Binder notes: an 82-residue minibinder against NAD(+) diphosphatase

The target is NAD(+) diphosphatase from Bacillota.

Target sequence: MFYKTMTYCPECGHPLEKKFLEHEGDIPYCSQCESFRFPVFNTAISAILFNETHDKILLIKQYNMPQHILLAGYVSQGENAEATVAREINEELGLTVKSLTFNATKYYERSNSLMINFAVTVTGDVNPNYEIDDWDWFSIAEAKRAIKDGSLAEQFLLEFLAKI

Starting binder sequence: DEIEELLEEIEELIAELNLSPPSRREFIKMANKILWMGSDDEEDDELVKKQLRRILYVLRYYKENGYKYFDEEEAYRLYKSQ

Backbone model:
């Protein structure tokens, strides 16, 4: 976990203390590294995956969670979010991105993550990697019912559908 | 809350392990992916806690076997074994 839940130094594992820094306040500090650990957060993407005719949405299951969700992944250092979307979709599902449109962002405090969501049109045949427990193509109505109730994924999906 | 306690336990166990710094970050990423899938609802919190305990199992396995490097496919296999 990062700044909000950070208890141990990410470089050496030593317990962090709070140390006052002028103009910044109490900042996590590693006495072993002799370094402040300034607040950071994760940047991630998630994607609403449409087929080419936009009548179906691909939903997945991961990490033994029983409900369907959207594909998501970390933005790598030096990578634009749009590039991350294409990379993650190809790595996890073997699909190719034809086009994408920004939908919305949400900061998720529990994981200290900025989530950037896109609506994406994909082509190709699904070829899932080891992270994908299950997947299927859903009609729009079916996707709204199947997606994990109360999740960030549901919030992004419903927000996008309300715009079109 | 119990999810925060599990996350602290995960961080503590990671700090005890002799993992490379990139490997430490990979376990934190696994935990975060589980949190992204969650809902803000108490029934779902039990599902999230169950998955976080699977991460603790993988970490304990790494500790007992003296592993230094994260292997995503092996870690996921161990994760699913629970």
């Amino acid at each position: 976990m990062f700044y909000k839940t950070m208890t141990y130094c990410p470089e050496c594992g030593h317990p962090l203390e709070k140390k006052f820094l002028e103009h910044e306040g109490d900042i996590p500090y590693c006495s072993q590294c002799e370094s402040f650990r300034f607040p950071v957060f994760n940047t991630a993407i998630s994607a609403i995956l449409f087929n080419e005719t936009h009548d179906k949405i691909l939903l997945i299951k991961q990490y033994n969670m029983p409900q369907h969700i959207l594909l998501a992944g970390y933005v790598s250092q030096g990578e634009n979010a749009e590039a991350t979307v294409a990379r993650e979709i190809n790595e996890e599902l073997g699909l190719t991105v034809k086009s994408l449109t920004f939908n919305a962002t949400k900061y998720y405090e529990r994981s200290n993550s900025l989530m950037i969501n896109f609506a994406v049109t994909v082509t190709g045949d699904v070829n899932p990697n080891y992270e994908i427990d299950d997947w299927d193509w859903f009609s729009i109505a079916e996707a709204k019912r199947a997606i994990k109730d109360g999740s960030l994924a549901e919030q992004f999906l419903l927000e996008f559908l309300a715009k079109i | 809350d119990e999810i925060e306690e599990l996350l602290e336990e995960i961080e503590e166990l990671i700090a005890e392990l002799n993992l490379s710094p990139p490997s430490r970050r990979e376990f934190i990423k696994m935990a975060n992916k589980i949190l992204w899938m969650g809902s803000d609802d108490e029934e779902d919190d039990e599902l999230v806690k169950k998955q976080l305990r699977r991460i603790l199992y993988v970490l304990r396995y790494y500790k007992e076997n003296g592993y230094k490097y994260f292997d995503e496919e092996e870690a996921y296999r161990l994760y699913k074994s629970q």

Everything described here, structures and outcomes alike, is computed; no assay has tested any of it.

The first mutant carries D40R and Y76K. Binding-wise, the D40R/Y76K variant is predicted to be impaired, so the starting design remains the running best. Tyr76, in the binder's helix 4, packs on the target's Tyr63, Tyr130 and Glu131, and its side chain hydrogen-bonds to Asp133 and to the backbones of Tyr63 and Glu131. Lys76 keeps only one hydrogen bond, to the backbone of Tyr130. In the loop after helix 2, Asp40 has no steady contact, while Arg40 lies against the target's Arg110, a like charge. Losing the aromatic ring probably hurts, but the two substitutions aren't separated.

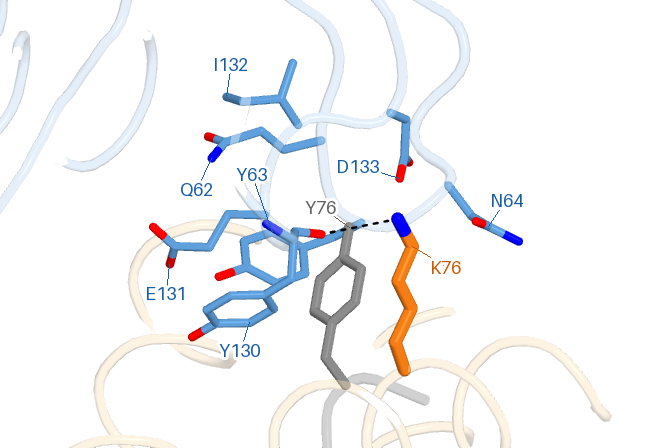
Close-up of Y76K, with the old side chain in gray, the new one in orange and target residues in blue, including Tyr63, Tyr130, Glu131 and Asp133. These views use one predicted model apiece and draw its polar contacts as dashes; only those that persist from model to model count as bonds in the text.

Next come I28L in helix 2 and E72L in helix 4. Re: I28L/E72L on this binder — it is predicted to bind the target about as tightly as the running best, which stays in place. Glu72 hydrogen-bonds to the target's Tyr130 and packs on it, but sits close to Glu131, a like charge. Leu72 keeps the packing and gives up the hydrogen bond. Leu28 reaches the target's Phe2, where Ile28 had only a marginal contact with Tyr74. Losing the hydrogen bond may be offset by removing the charge clash.

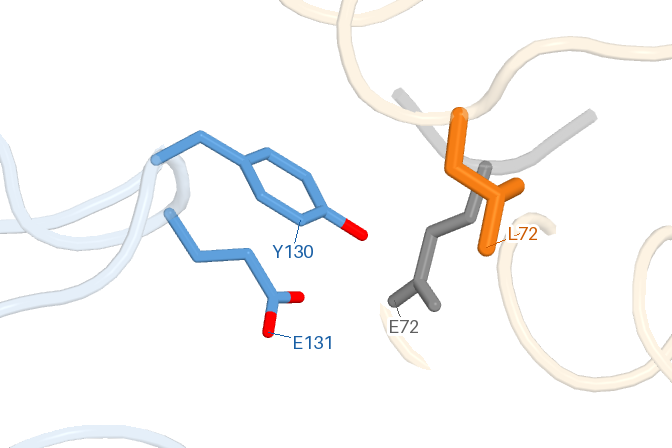
Close-up of E72L, with the target's Tyr130 and Glu131.

This mutant combines I28Y, N32Q and I34V in helix 2 with R54S in helix 3. Following I28Y/N32Q/I34V/R54S, the complex with the target is predicted to be less stable, and the running best is kept. Gln32 does more than Asn32 on paper: it hydrogen-bonds to both Tyr74 and Ser111 of the target and packs on both. Tyr28 gains Phe2, and Val34 still packs on Tyr63. The clear loss is Arg54's packing on the target's Asn64, which Ser54 is probably too short to replace. That is a thin explanation for the whole result.

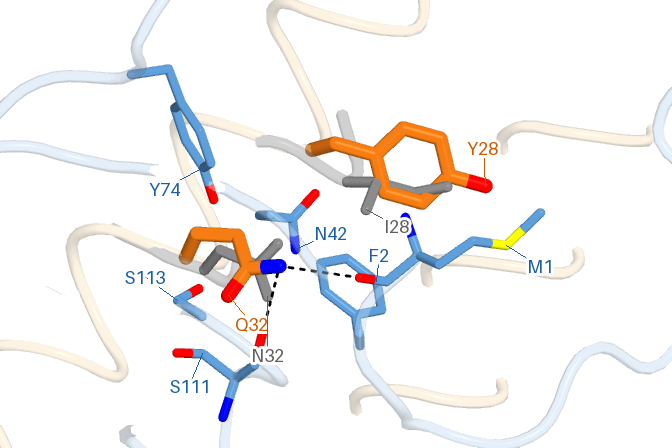
Close-up of N32Q and I28Y, with target residues including Phe2, Tyr74 and Ser111.

N32L and W36V both fall in helix 2. Introducing N32L/W36V into the binder is predicted to keep its affinity for the target about where it was, and the running best does not change. Trp36 packs on a broad patch of the target (Ala44, Ala72, Gly73, Tyr74, Tyr108, Ser113 and Met115) and hydrogen-bonds to Ser111 and Ser113. Val36 retains only Tyr108 and Met115. Meanwhile Leu32 packs on Phe2, Tyr74 and Ser111, where Asn32 had a hydrogen bond to Tyr74 and packing on Ser111. The greasier residue at 32 may compensate for the smaller one at 36.

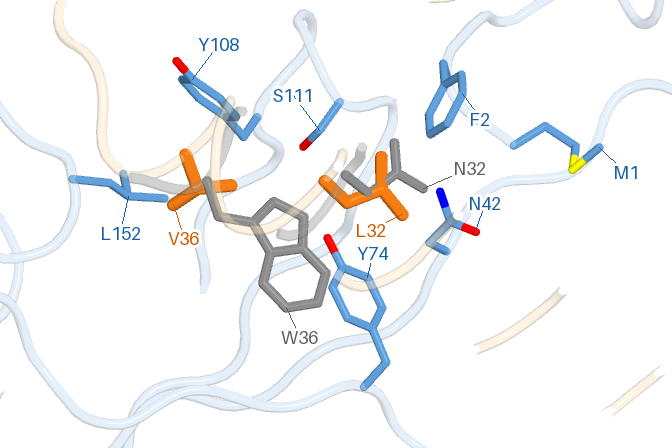
Close-up of W36V and N32L, with target residues including Phe2, Tyr74, Tyr108 and Ser111.

Looked at N32F in helix 2 with Y79W in helix 4. Predicted call: enhances binding, and this mutant becomes the running best. Phe32 packs on the target's Ala44, Ala72, Gly73, Tyr74, Ser111 and Met115, far more than Asn32 touched. Trp79 packs on Tyr63 and Asn64, though Tyr79's hydrogen bond to the backbone of Tyr63 is gone. The pose shifts, and Trp36 gives up its packing on Ala44 and Tyr74. A large aromatic ring seems to suit this mostly nonpolar patch, but Y79W may share the credit.

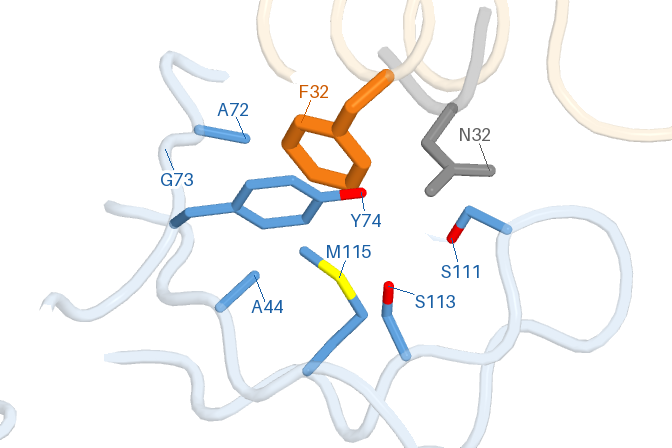
Close-up of N32F, with target residues including Ala44, Ala72, Tyr74, Ser111 and Met115.

Four substitutions are made on that background: E8K in helix 1, E26F and I28R in helix 2, and S39G in the following loop. Binding-wise, the E8K/E26F/I28R/S39G variant is predicted to be improved, and it is the new running best. Lys8 packs on the target's Tyr3 and its backbone hydrogen-bonds there; Glu8 had no steady contact. Gly39 keeps the backbone hydrogen bonds to Tyr108 and Arg110 but loses Ser39's packing on Lys148 and Ser151. Phe26 and Arg28 make only marginal contacts. Elsewhere, Lys29 gains a salt bridge with Glu131. The contacts don't show which substitution matters most.

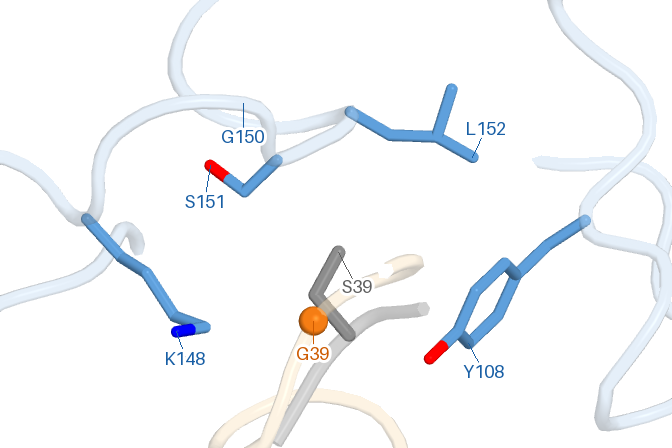
Close-up of S39G, with target residues including Tyr108, Lys148 and Ser151.

The next mutant has I3E in helix 1, K29L and M30V in helix 2, and D44V in the loop before helix 3. Re: I3E/K29L/M30V/D44V on this binder — it is predicted to bind the target much more loosely, so the running best stays. Glu3 gains a salt bridge with the target's Arg110. Against that, Leu29 loses the one Lys29 made with Glu131, and Val44 loses the one Asp44 made with Lys148, keeping only packing. Val30 still packs on Tyr63. Removing two charge pairs probably costs more than the new one returns, though the four changes can't be untangled.

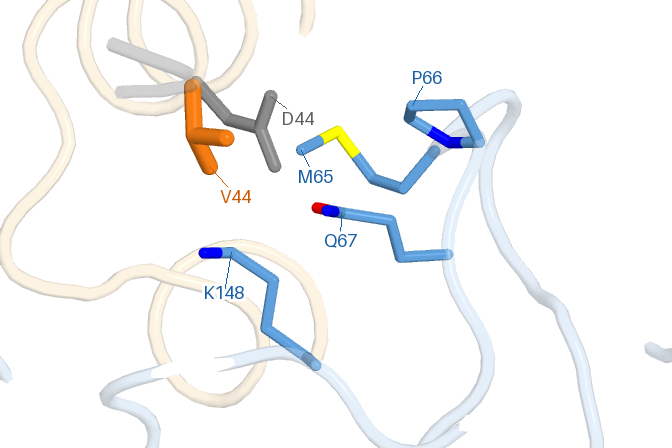
Close-up of D44V, with target residues Met65, Pro66, Gln67 and Lys148.

I3V and E11D are both in helix 1. Following I3V/E11D, the complex with the target is predicted to be about equally stable, and the running best is unchanged. Val3 packs on the target's Arg110, which Ile3 only grazed. Glu11 packs on Phe2 and Tyr3; Asp11 instead packs on Met1 and hydrogen-bonds to the backbone of Phe2. Both changes are conservative, and keeping the acid at 11 probably helps preserve a working contact with this end of the target.

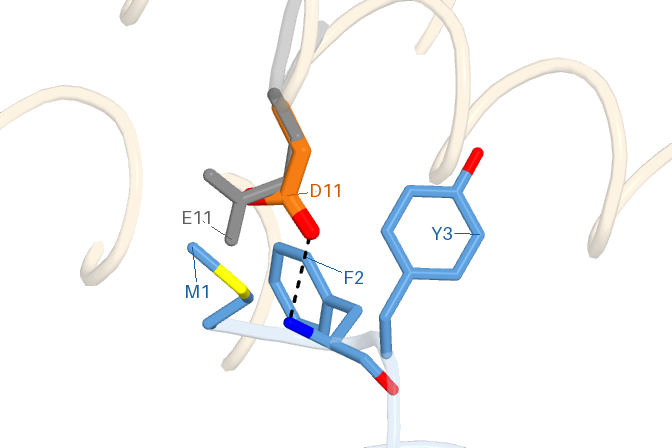
Close-up of E11D, with the target's Met1, Phe2 and Tyr3.

Here I14T in helix 1, K29S and M30A in helix 2, and Y76D in helix 4 are combined. Introducing I14T/K29S/M30A/Y76D into the binder is predicted to lower its affinity for the target, and the running best is retained. In the current pose Tyr76 packs on the target's Tyr63, Tyr130 and Glu131; Asp76 keeps only Tyr130. Ser29 cannot form Lys29's salt bridge with Glu131. Ala30 still packs on Tyr63, and position 14 has no steady contact either way. A small acid is probably a poor stand-in for the tyrosine ring, but K29S may contribute as much.

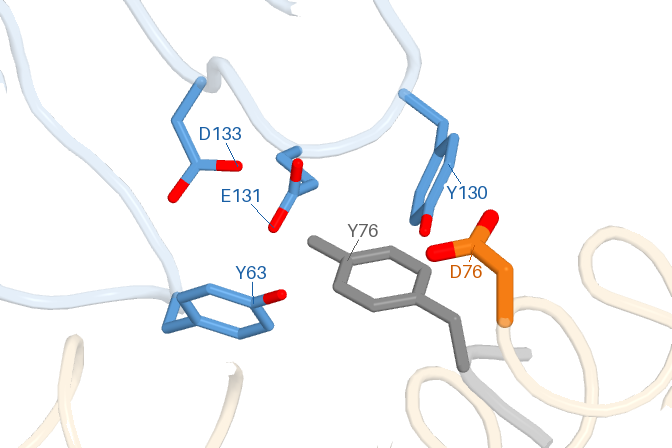
Close-up of Y76D, with the target's Tyr63, Tyr130, Glu131 and Asp133.

Looked at K8Y in helix 1 with E73N in helix 4. Predicted call: does next to nothing to binding, and the running best stands. Tyr8 still packs on the target's Tyr3, but the backbone hydrogen bond seen with Lys8 is absent. Asn73 only grazes Tyr130, on which Glu73 packs. Both residues appear to work at the margin of the interface, which would explain why these losses cost so little.

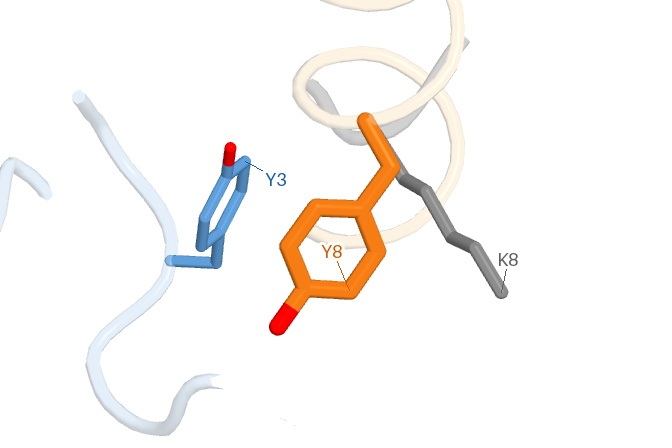
Close-up of K8Y, with the target's Tyr3.

This mutant carries E26M, F32L and G38P as helix 2 changes relative to the start, with Met26 replacing the running best's Phe26 (F26M), plus E73Q in helix 4. Binding-wise, the F26M/F32L/G38P/E73Q variant is predicted to be badly impaired, and the running best holds. Leu32 packs on the target's Phe2 and Tyr74 but loses Ala44, Ala72, Gly73, Ser111 and Met115, all covered by Phe32. Gln73 keeps its packing on Tyr130, while positions 26 and 38 have only marginal contacts before and after. The smaller, non-aromatic side chain at 32 is a likely contributor, not a proven cause.

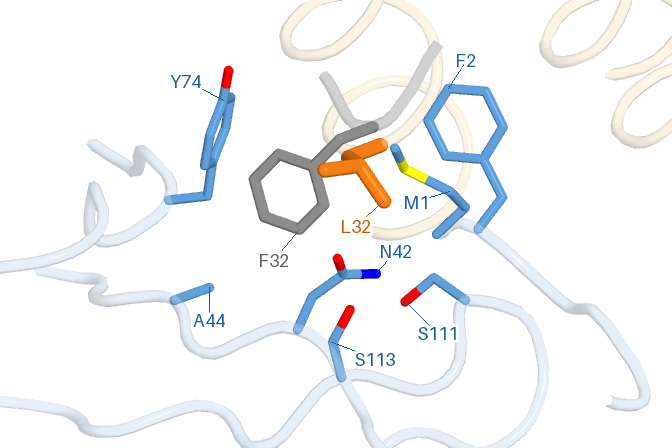
Close-up of F32L, with target residues including Phe2, Ala44, Tyr74 and Ser111.

K8E in helix 1, F32N in helix 2, D71S in the loop before helix 4 and E72N in helix 4 come together; the first two restore starting residues. Re: K8E/F32N/D71S/E72N on this binder — it is predicted to bind the target more loosely, and the running best is kept. Asn32 packs only on the target's Phe2 and Tyr74, well short of Phe32's reach. Asn72 loses Glu72's hydrogen bond to Tyr130. Glu8 keeps both the packing and the backbone hydrogen bond to Tyr3, and position 71 has no steady contact. A small polar residue probably fills the patch at 32 poorly.

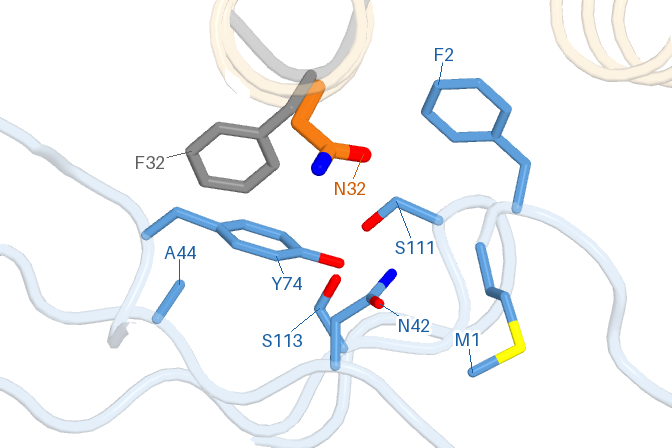
Close-up of F32N, with target residues including Phe2, Ala44, Tyr74 and Ser111.

M37A is at the end of helix 2 and D40P in the loop after it. Following M37A/D40P, the complex with the target is predicted to be about equally stable, leaving the running best as it was. Met37 packs on the target's Lys61, Gln62, Met65 and Ile69; Ala37 keeps the last two. Pro40 packs on Gly150, whereas Asp40 packs on Tyr108. The contacts that survive at 37 may be the ones that count.

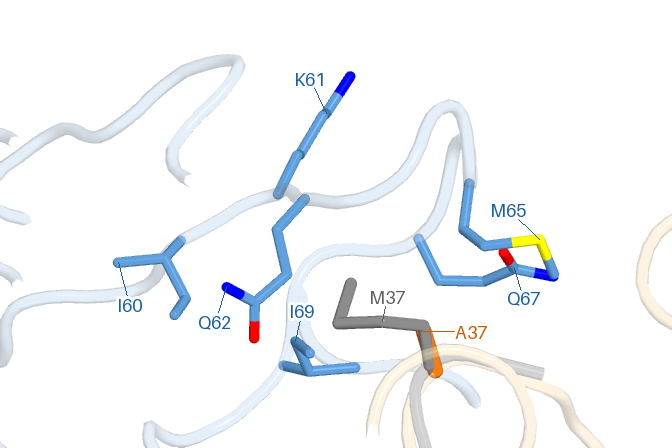
Close-up of M37A, with target residues including Lys61, Gln62, Met65 and Ile69.

Next are E11Y in helix 1, R28W and W36I in helix 2, and E73G in helix 4. Introducing E11Y/R28W/W36I/E73G into the binder is predicted to lower its affinity for the target sharply, and the running best remains. Trp36 now packs on the target's Ser46, Ile69, Ala72, Tyr108, Met115, Leu152, Ala153 and Phe156, and hydrogen-bonds to the backbone of Leu70. Ile36 keeps only Tyr108. Tyr11 and Gly73 have no steady contact, while Trp28 packs on Met1. Isoleucine is probably too small to fill the tryptophan's place, though three other changes accompany it.

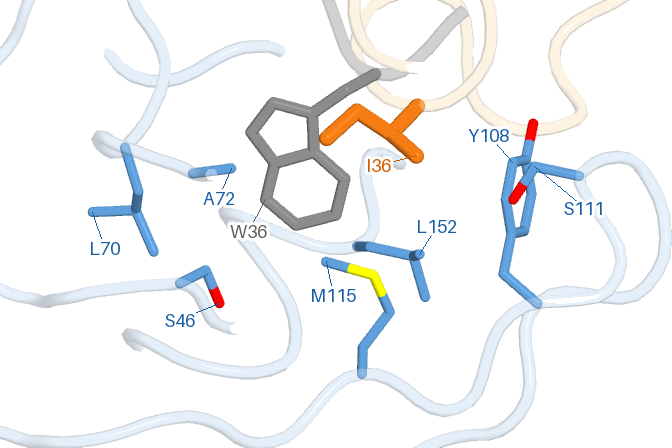
Close-up of W36I, with target residues including Ser46, Leu70, Ala72, Tyr108 and Met115.

Looked at E11D in helix 1 with M37A in helix 2. Predicted call: does almost nothing to binding, so the running best is not replaced. Asp11 still packs on the target's Tyr3 and swaps packing on Phe2 for a hydrogen bond to that residue's backbone. Ala37 keeps Met65 but loses Lys61, Gln62 and Ile69. Much of the methionine's bulk seems dispensable here, perhaps because its neighbors hold most of the surface.

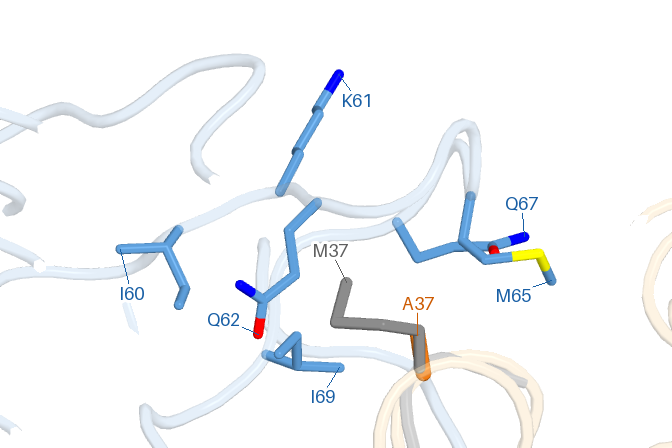
Close-up of M37A in the E11D/M37A mutant, with target residues including Lys61, Gln62, Met65 and Ile69.

This one joins E12L in helix 1, R28K and F32V in helix 2, and D41W in the loop that follows. Binding-wise, the E12L/R28K/F32V/D41W variant is predicted to be badly impaired, and the running best stays. Val32 packs only on the target's Phe2 and Tyr74. Trp41 packs on Gly150 but gives up Asp41's salt bridge with Lys148. Lys28 packs on Phe2, and Leu12 has no steady contact. Lost bulk at 32 and lost charge at 41 are both plausible causes, and nothing here separates them.

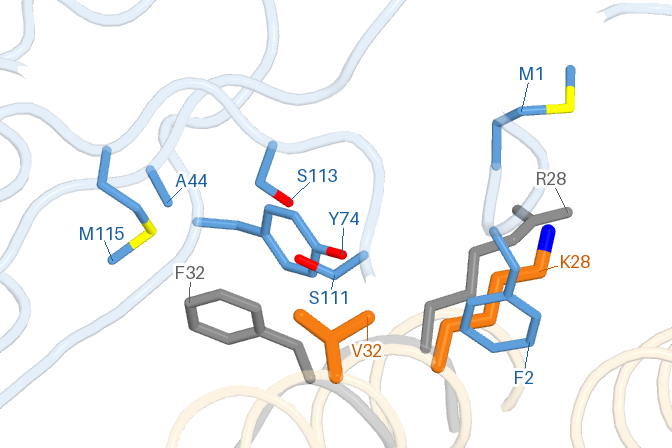
Close-up of F32V and R28K, with target residues including Phe2, Ala44, Tyr74, Ser111 and Met115.

I3V in helix 1 is paired with S23N at the start of helix 2. Re: I3V/S23N on this binder — it is predicted to bind the target much like the running best, which is kept. Val3 packs on the target's Arg110, where Ile3 makes a marginal contact. Position 23 has no steady contact with either residue. The backbone hydrogen bond from Lys8 to Tyr3 disappears. Swapping one small greasy residue for another probably changes little at this edge.

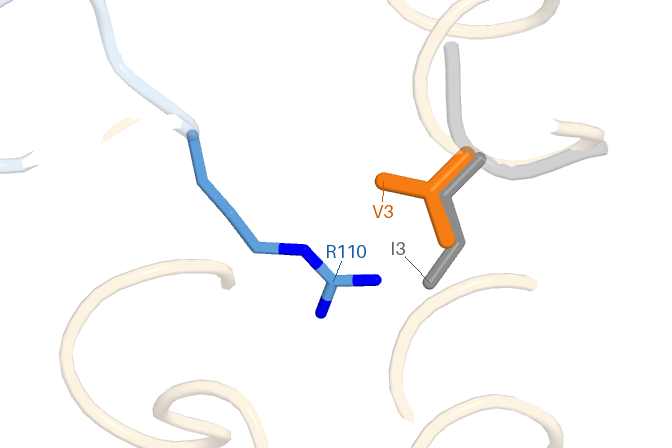
Close-up of I3V, with the target's Arg110.

The mutant here has E11L in helix 1, A31Y and M37V in helix 2, and Q51K in helix 3. Following E11L/A31Y/M37V/Q51K, the complex with the target is predicted to be less stable, and the running best is carried on. Leu11 only grazes the target's Tyr3, losing Glu11's packing there and on Phe2. Val37 keeps Met65 alone, Tyr31 adds a marginal contact with Tyr74, and Lys51 packs on Asn64 and Met65. Losing the acid at 11 may matter, since the shorter acid is tolerated there, but the effect isn't isolated.

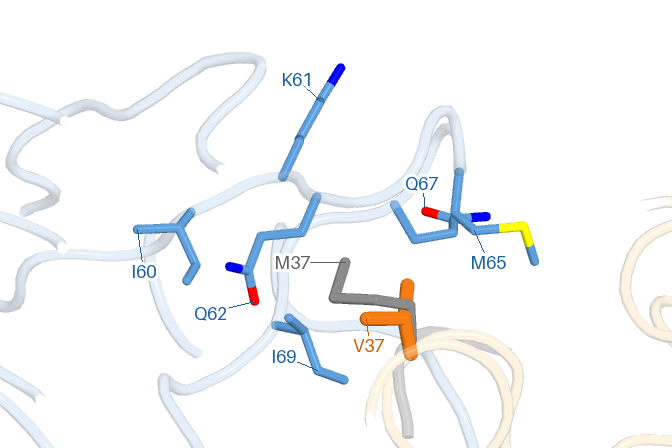
Close-up of M37V, with target residues including Lys61, Gln62, Met65 and Ile69.

The overall best is therefore the E8K/E26F/I28R/S39G mutant built on N32F/Y79W, predicted to bind better than the start.

Final binder sequence: DEIEELLKEIEELIAELNLSPPSRRFFRKMAFKILWMGGDDEEDDELVKKQLRRILYVLRYYKENGYKYFDEEEAYRLWKSQ

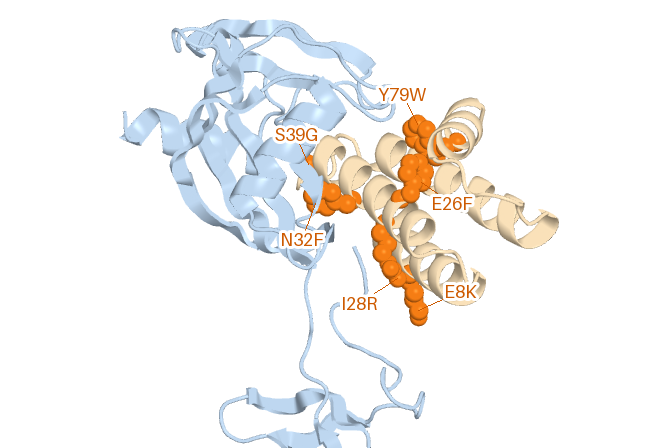
The whole final complex, with the target in pale blue, the binder in pale orange and the side chains that differ from the start as orange spheres.

What the predictions favor for this target is a helix that presents large aromatic side chains to its mostly nonpolar patch. Binder position 32 wants phenylalanine: Leu, Asn and Val all cover less and all appear in weaker mutants, though never alone. Position 36 wants tryptophan, with one caveat: Val was tolerated alongside N32L in the starting background, while Ile came with a large loss in a four-way change. Position 76 favors tyrosine against the target's Tyr63 and Tyr130; Lys and Asp both accompany losses.

Around that core, charge should be matched. Acids at 41 and 44 pair with the target's Lys148, and a lysine at 29 pairs with Glu131; mutants that lose these pairs fare worse, again in mixed company. Avoid a positive charge at 40, which would face Arg110. At 11, keep an acid: Asp is tolerated twice, while Tyr and Leu appear in weaker mutants. Position 3 accepts Ile or Val, and 37 accepts Ala despite lost packing. These edges look like safer places to vary the binder than the aromatic center.